Side-chain substitutions in a minibinder against an ASCH domain

The target was an ASCH domain-containing protein from Bacteria candidate phyla: MKTIYFTVGEPYKSLILQGKKTVEGRLCKGKFSELQVGDFLQFQDTGECLEIIALTHYPSFKAMLENEGLKHTLPGITEIDHGREVYYQFYTPEEEKTFGVLAISIRLKTT

The starting design was an 84-residue minibinder: SRLRRAYRRWRAAFRELEAEIERSGGRLPRELVRRYAAAYLAADLALSARLGRPVFFADRVDFDDPEEIRRGHRRFRRAVLAQL

This is the structural model for those sequences.
């Protein structure tokens, strides 16, 4: 069991802390490729800790958004294509194809 | 401007972290990394406001890796200076 530090920009950090965003999407690359259920993610800037309760691999962000749902991944966005464009601000389609996508199901650790 | 002030704070936080990395032979003190990450996220917001769309440069940095920190620093500085 390990803790991985990471950052999440607004508005998505606040949505996680409010319990509205329950799935974090990342490329399955680097430290994210070594995650296991029961590991923790911790915000680098403020220190809140998230328990990883599930990990699901997808070939694309589109597949993740379709299967996990926009309400859990990107609350407030109602169209799959718009959601894909949000992730493409972080990642390229080439990186997506190379590494694949990891859906990280999370729960705020309250203590 | 908001962007210019956020950029200056972000640079100052980077300089403090970099100086400690060099002084300590590569250590990444938790508190300095925390402050740098916070300044970075604030600067992302300022740049987002300038551009009229969200950007997330801090989210792409592995703060456990000094080389990722340096690479991210150069990438972000370039993006900000293009808007000043």

The site comprised strand residues Tyr5 and Arg26 of the target, its loop residues Thr7 to Glu10, Gln44, Asp45 and Tyr91, and its helical residues Pro11, Tyr12, Lys31, Val86, Gln89 and Phe90. The binder met it with its second helix and the following loop. Every structure and binding effect described here was predicted by computation, not measured. Each design was built from and compared with the best so far, called the reference. Residues are the binder's unless assigned to the target.

Design 1 combined Ala38Gly in helix 2 with Phe63Asn in the loop. Ala38 had grazed target Asp45, and Phe63 had rested against target Thr7 and Gln44. With these substitutions, the binder was predicted to bind far worse. No reliable binding pose emerged. Glycine may have loosened the helix, or the smaller, polar asparagine may have failed to replace the ring.

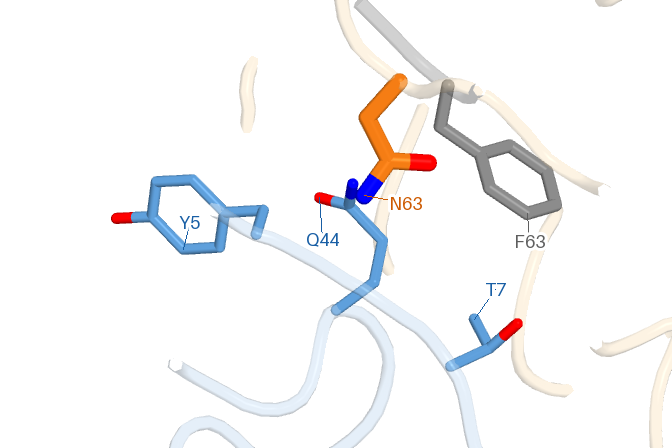
Phe63Asn overlaid on the earlier pose near target Tyr5, Thr7 and Gln44, with old side chains gray, new ones orange and target residues blue. Throughout, dashed lines are the polar contacts of just the one model drawn; the description keeps to bonds found in a majority of the models.

Design 2 carried Leu41Arg and Phe56Ser. Leu41, in helix 2, had contacted target Thr7 and Asp45, while loop residue Phe56 had lain against target Gly9, Tyr12 and Phe90. The computed outcome was a large loss, with the complex left uncertain. Both substitutions removed hydrophobic contact surface, which probably outweighed any attraction between arginine and target Asp45.

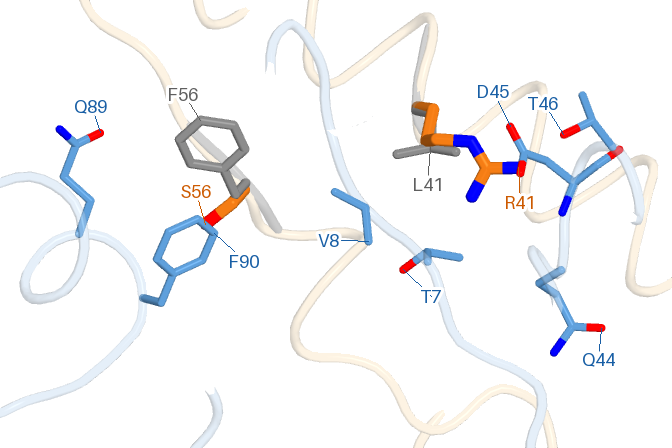
Phe56Ser and Leu41Arg overlaid on the earlier pose near target Thr7, Asp45 and Phe90.

Design 3 introduced Tyr40Trp and Arg60Gly. Tyr40, in helix 2, had made no lasting target contact, and loop residue Arg60 had only brushed target Phe90. Predicted affinity stood above that of the reference, and both substitutions were carried forward. Neither position changed its contacts, but Phe56 gained target Gln89, while target Thr7 lost a backbone hydrogen bond with Ala58 and close contact with Phe63. Glycine may have let the loop settle differently, although its effect could not be separated from that of tryptophan.

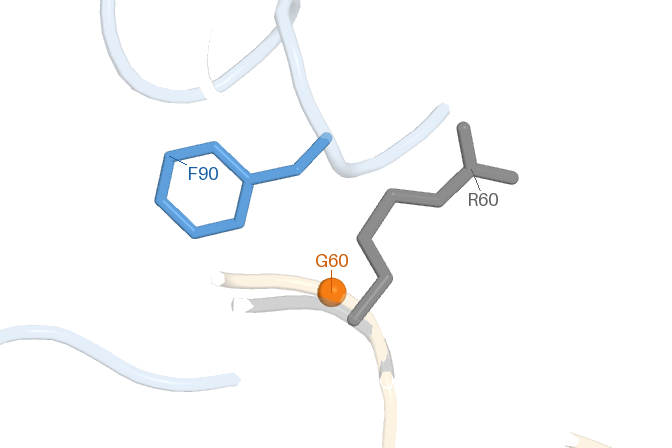
Arg60Gly beside target Phe90.

Design 4 paired Ala58Val in the loop with Glu68Lys in helix 3. The old residues had lightly touched target Thr7 and Lys29, respectively. Calculations indicated that the pair strongly disfavored complex formation, and gave no dependable structure. Branched valine may have distorted the loop, or the new lysine may have repelled target Lys29.

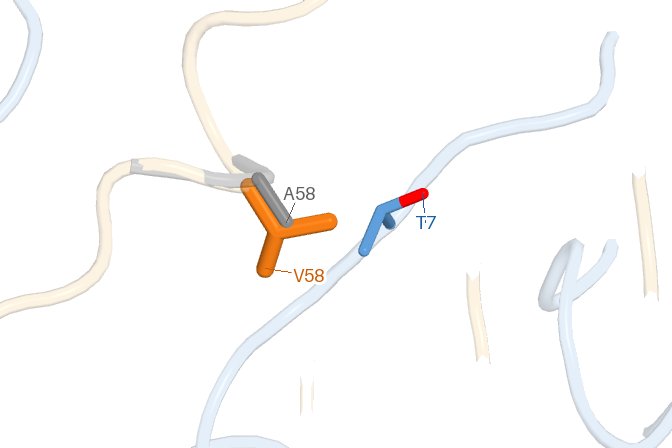
Ala58Val overlaid on the earlier pose beside target Thr7.

Design 5 made two loop substitutions, Arg53Glu and Phe63Leu. Arg53 had been in marginal contact with target Gln89, and Phe63 with target Thr7 and Gln44. Once both were made, the model predicted much weaker binding and could not place the binder reliably. Such light contacts did not explain the loss, though the ring may have helped to shape the loop.

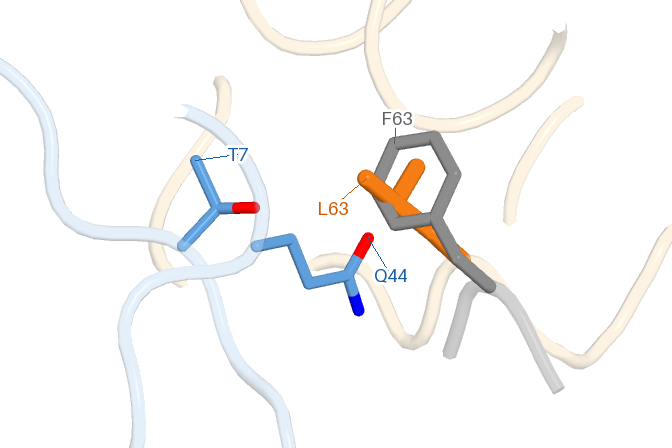
Phe63Leu near target Thr7 and Gln44.

Design 6 altered helix 2 with Arg30Thr and Leu41Met. Arg30 had lain against target Tyr5, and Leu41 against target Thr7 and Asp45. Relative to the reference, the predicted result was a heavy loss, without a well-defined pose. Threonine was perhaps too short to reach the tyrosine, and flexible methionine may have fitted less snugly than leucine.

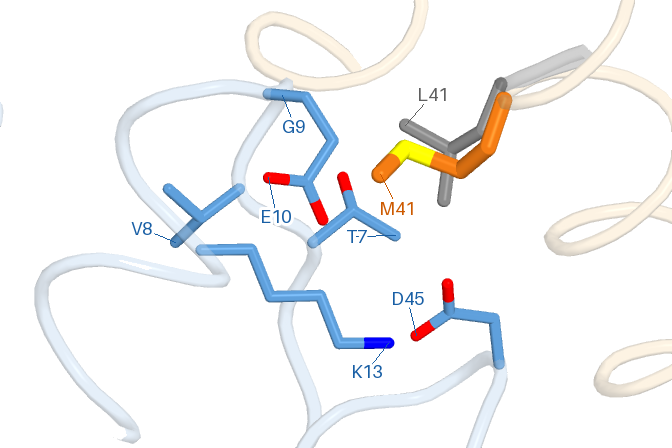
Leu41Met near target Thr7, Val8, Gly9 and Asp45.

Design 7 combined Phe63Gln and Glu68Ala. Phe63 had skimmed target Thr7 and Gln44, and Glu68 had skimmed target Lys29. Computed affinity fell far below that of the reference, and the arrangement of the complex was unresolved. Again the ring and a potentially helpful charge had been removed together, so either could have been responsible.

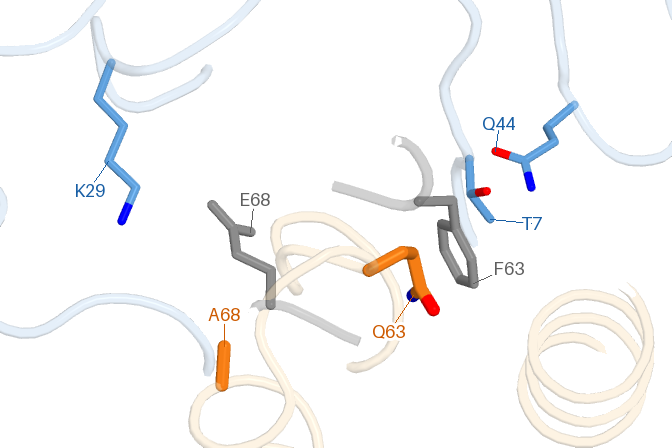
Phe63Gln and Glu68Ala near target Thr7, Lys29 and Gln44.

Design 8 carried Arg34Phe and Phe56Tyr. Arg34, in helix 2, had contacted target Asp45, while Phe56 had nestled among target Gly9, Tyr12, Val86, Gln89 and Phe90. The calculations weighed heavily against complex formation and yielded no trustworthy pose. Phenylalanine removed a positive charge beside the target aspartate, and tyrosine's hydroxyl may have been hard to bury in the largely nonpolar patch.

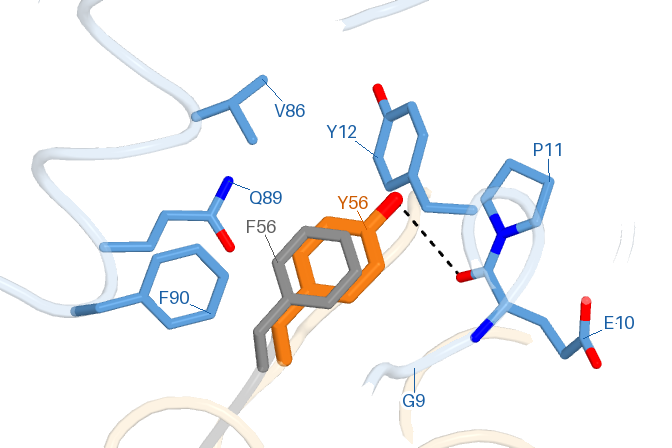
Phe56Tyr among target Gly9, Tyr12, Val86, Gln89 and Phe90.

Design 9 introduced Arg34Lys and Glu68Gln, at positions that had met target Asp45 and, faintly, target Lys29. With this pair, binding was expected to be far worse, and the binder's position was uncertain. Lysine retained the charge, so arginine's longer reach and flat guanidinium group may have mattered. Neutralizing Glu68 was an equally possible cause.

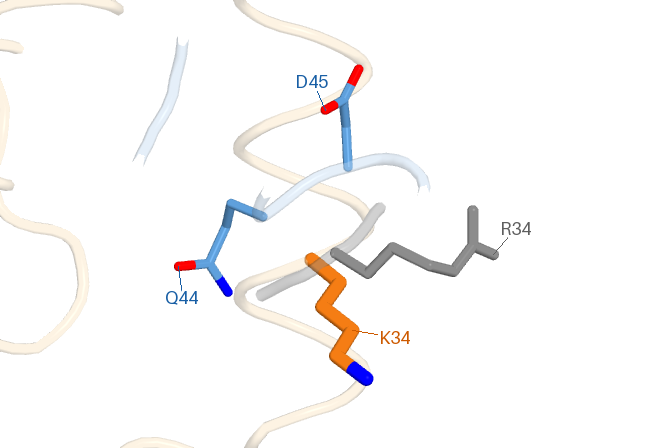
Arg34Lys overlaid on the earlier pose near target Gln44 and Asp45.

Design 10 changed helix 1 through Trp10Phe and Glu18Asn. Neither old residue had touched the target consistently. The computed outcome was a gain, and this design became the reference. The new residues also stayed clear of the target, but Leu45 now contacted target Glu10, and Ala58 and Phe63 recovered their interactions with target Thr7. The benefit was presumably indirect, perhaps through altered packing of the binder's helices.

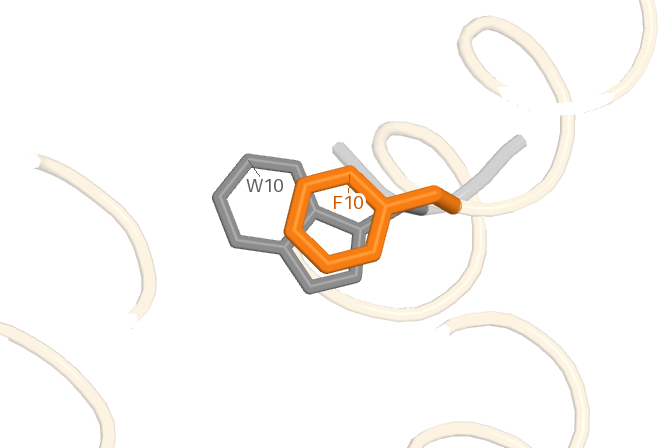
Trp10Phe, with no target residue close enough to be drawn.

Design 11 paired Val33Ile in helix 2 with Ala58Gly. Val33 had sat against target Gln44, and the Ala58 backbone had hydrogen-bonded to target Thr7. Predicted affinity lay well below that of the reference, and no convincing complex formed in the model. Isoleucine may have crowded the glutamine, or glycine may have made the bonded backbone too mobile.

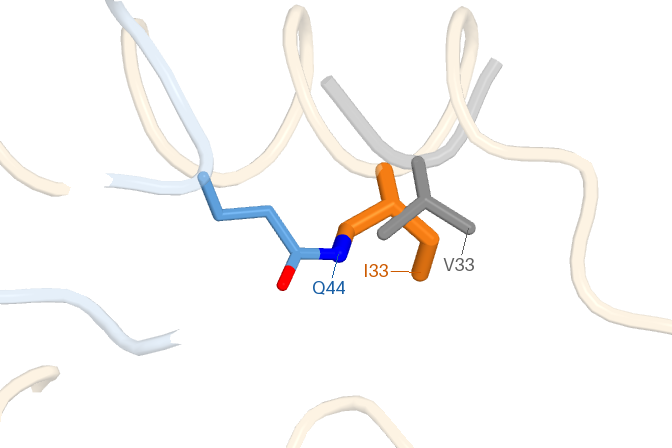
Val33Ile beside target Gln44.

Design 12 combined the loop substitutions Ala58Leu and Asp59Glu. Ala58 had hydrogen-bonded to target Thr7. Asp59 had contacted target Val8 and Phe90, bonded to the backbone of target Gly9, and bonded through its own backbone to target Arg26. Calculations indicated that the pair greatly hindered association, leaving the pose undetermined. Both side chains grew, plausibly disrupting a hydrogen-bond network that required close approach.

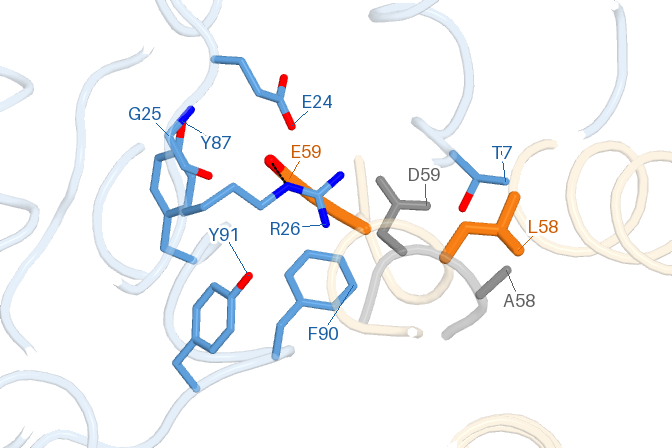
Asp59Glu and Ala58Leu near target Thr7, Arg26, Phe90 and Tyr91.

Design 13 carried Asp44Glu in helix 2 and Arg53Glu in the loop. Neither old residue had a persistent target contact in the reference. With both in place, the binder was predicted to bind better, and they were carried forward. Glu44 just reached target Gly9, while Glu53 made no steady contact. Ala37, Pro54 and Phe56 gained contacts with target Asp45, Pro11 and Glu10, respectively, although hydrogen bonds from Arg30 to target Tyr5 and from the Pro54 backbone to target Gln89 disappeared. Glutamate suits helices better than aspartate and may have steadied helix 2. The tolerance of Arg53Glu here suggested that Phe63Leu had caused the loss in design 5, though the backgrounds differed.

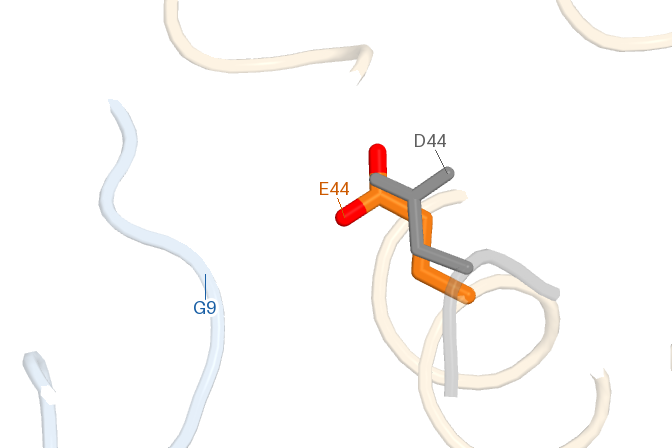
Asp44Glu beside target Gly9.

Design 14 introduced Val33Tyr and Phe57Met. Val33 had pressed against target Gln44, and loop residue Phe57 had grazed target Phe90. The predicted outcome was a large loss, with no credible pose. As with isoleucine, a larger residue at position 33 may not have fitted, although Phe57 could also have been supporting the loop.

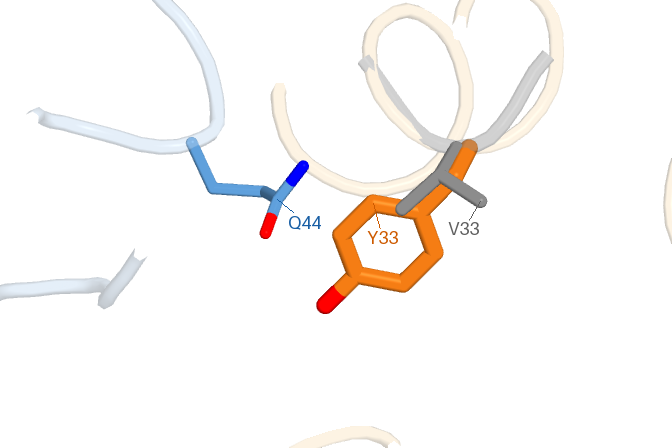
Val33Tyr overlaid on the earlier pose beside target Gln44.

Design 15 paired Gly60Trp with Arg75Lys in helix 3. Gly60 had lightly touched target Phe90 and Tyr91, and Arg75 had hydrogen-bonded to the backbone of target Gln89. Computed affinity stood far below that of the reference. Trp60 contacted target Arg26, Phe90 and Tyr91, while Lys75 lost the hydrogen bond and lay against target Phe90. Asp59 lost its contact with target Phe90 but gained a backbone bond to target Thr7, and Phe63 reached target Gln44. The added contacts did not help, perhaps because tryptophan displaced the loop or the arginine's bond was important.

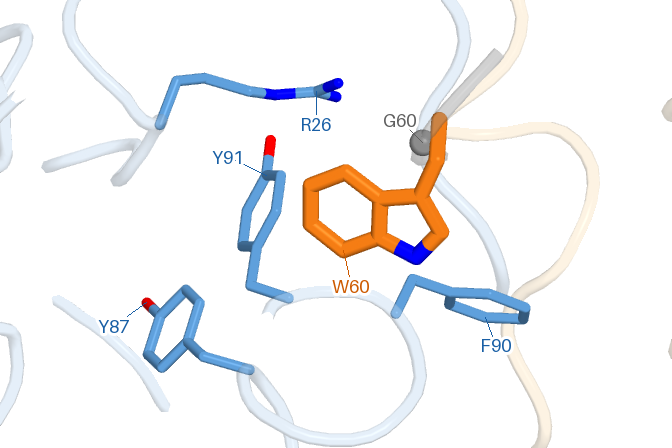
Gly60Trp among target Arg26, Tyr87, Phe90 and Tyr91.

Design 16 made Arg30Lys and Ala38Tyr in helix 2, where the old residues had contacted target Tyr5 and Asp45, respectively. By our calculations, these strongly disfavored complex formation, and no pose could be assigned with confidence. Lysine may have covered the target tyrosine less well, and a bulky ring probably lacked room where alanine had fitted.

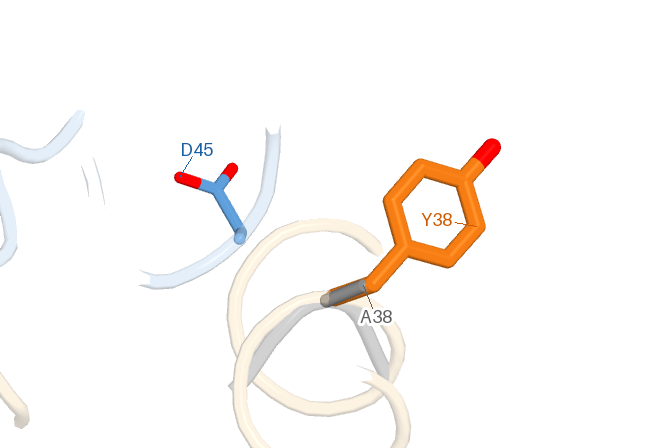
Ala38Tyr overlaid on the earlier pose beside target Asp45.

Design 17 combined Arg34Asn and Leu41Ile. Both old residues had contacted target Asp45, and Leu41 had also met target Thr7. After these substitutions, the binder was predicted to bind much less well. Asn34 hydrogen-bonded to target Gln44 instead, and Ile41 retained only target Asp45. Asp59 gained a hydrogen bond to target Thr7 and Phe63 a contact with target Gln44, while Phe56 lost target Glu10. The new interactions apparently did not compensate for losing arginine, leucine's shape, or both.

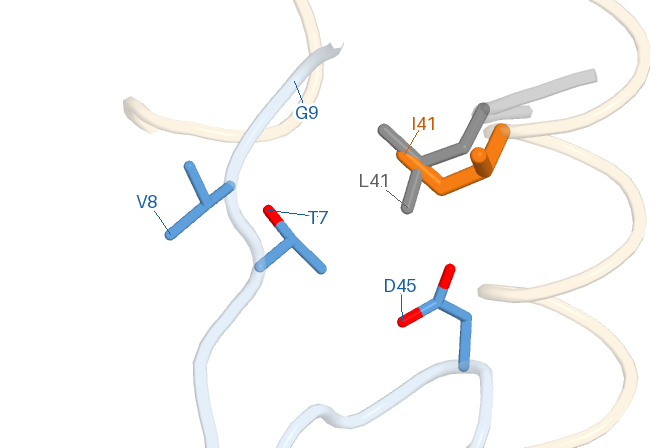
Leu41Ile near target Thr7, Val8, Gly9 and Asp45.

The best design overall was design 13, which carried Trp10Phe, Glu18Asn, Tyr40Trp, Asp44Glu, Arg53Glu and Arg60Gly. It had a confidently modelled interface and was predicted to bind far better than the starting design.

Its sequence was: SRLRRAYRRFRAAFRELNAEIERSGGRLPRELVRRYAAAWLAAELALSARLGEPVFFADGVDFDDPEEIRRGHRRFRRAVLAQL

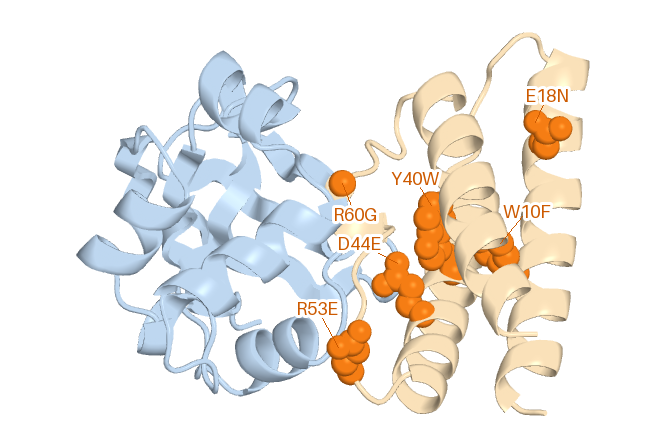
The final complex, with the target pale blue, the binder pale orange and side chains that differ from the start shown as orange spheres.

The predictions favored preserving the central contacts and varying residues at or beyond the edge of the interface, although paired substitutions left individual preferences tentative. On helix 2, they favored arginines at 30 and 34 against target Tyr5 and Asp45, compact Val33, Ala37 and Ala38 against target Gln44 and Asp45, and Leu41 over target Thr7. In the loop, they favored Phe56 in the patch around target Tyr12 and Phe90, Ala58 and short, acidic Asp59 hydrogen-bonding to target Thr7, Gly9 and Arg26, glycine at 60, and an aromatic ring at 63. Asp62 and Asp64 formed salt bridges with target Lys31, and Arg75 bonded to the backbone of target Gln89, but the two aspartates were never varied. The changes to avoid, on these predictions, were added bulk at 33, 38 or 58 to 60, glycine at 38 or 58, loss of the charge on Glu68, and even conservative replacement of the contacting arginines, Leu41, Phe56 or Phe63.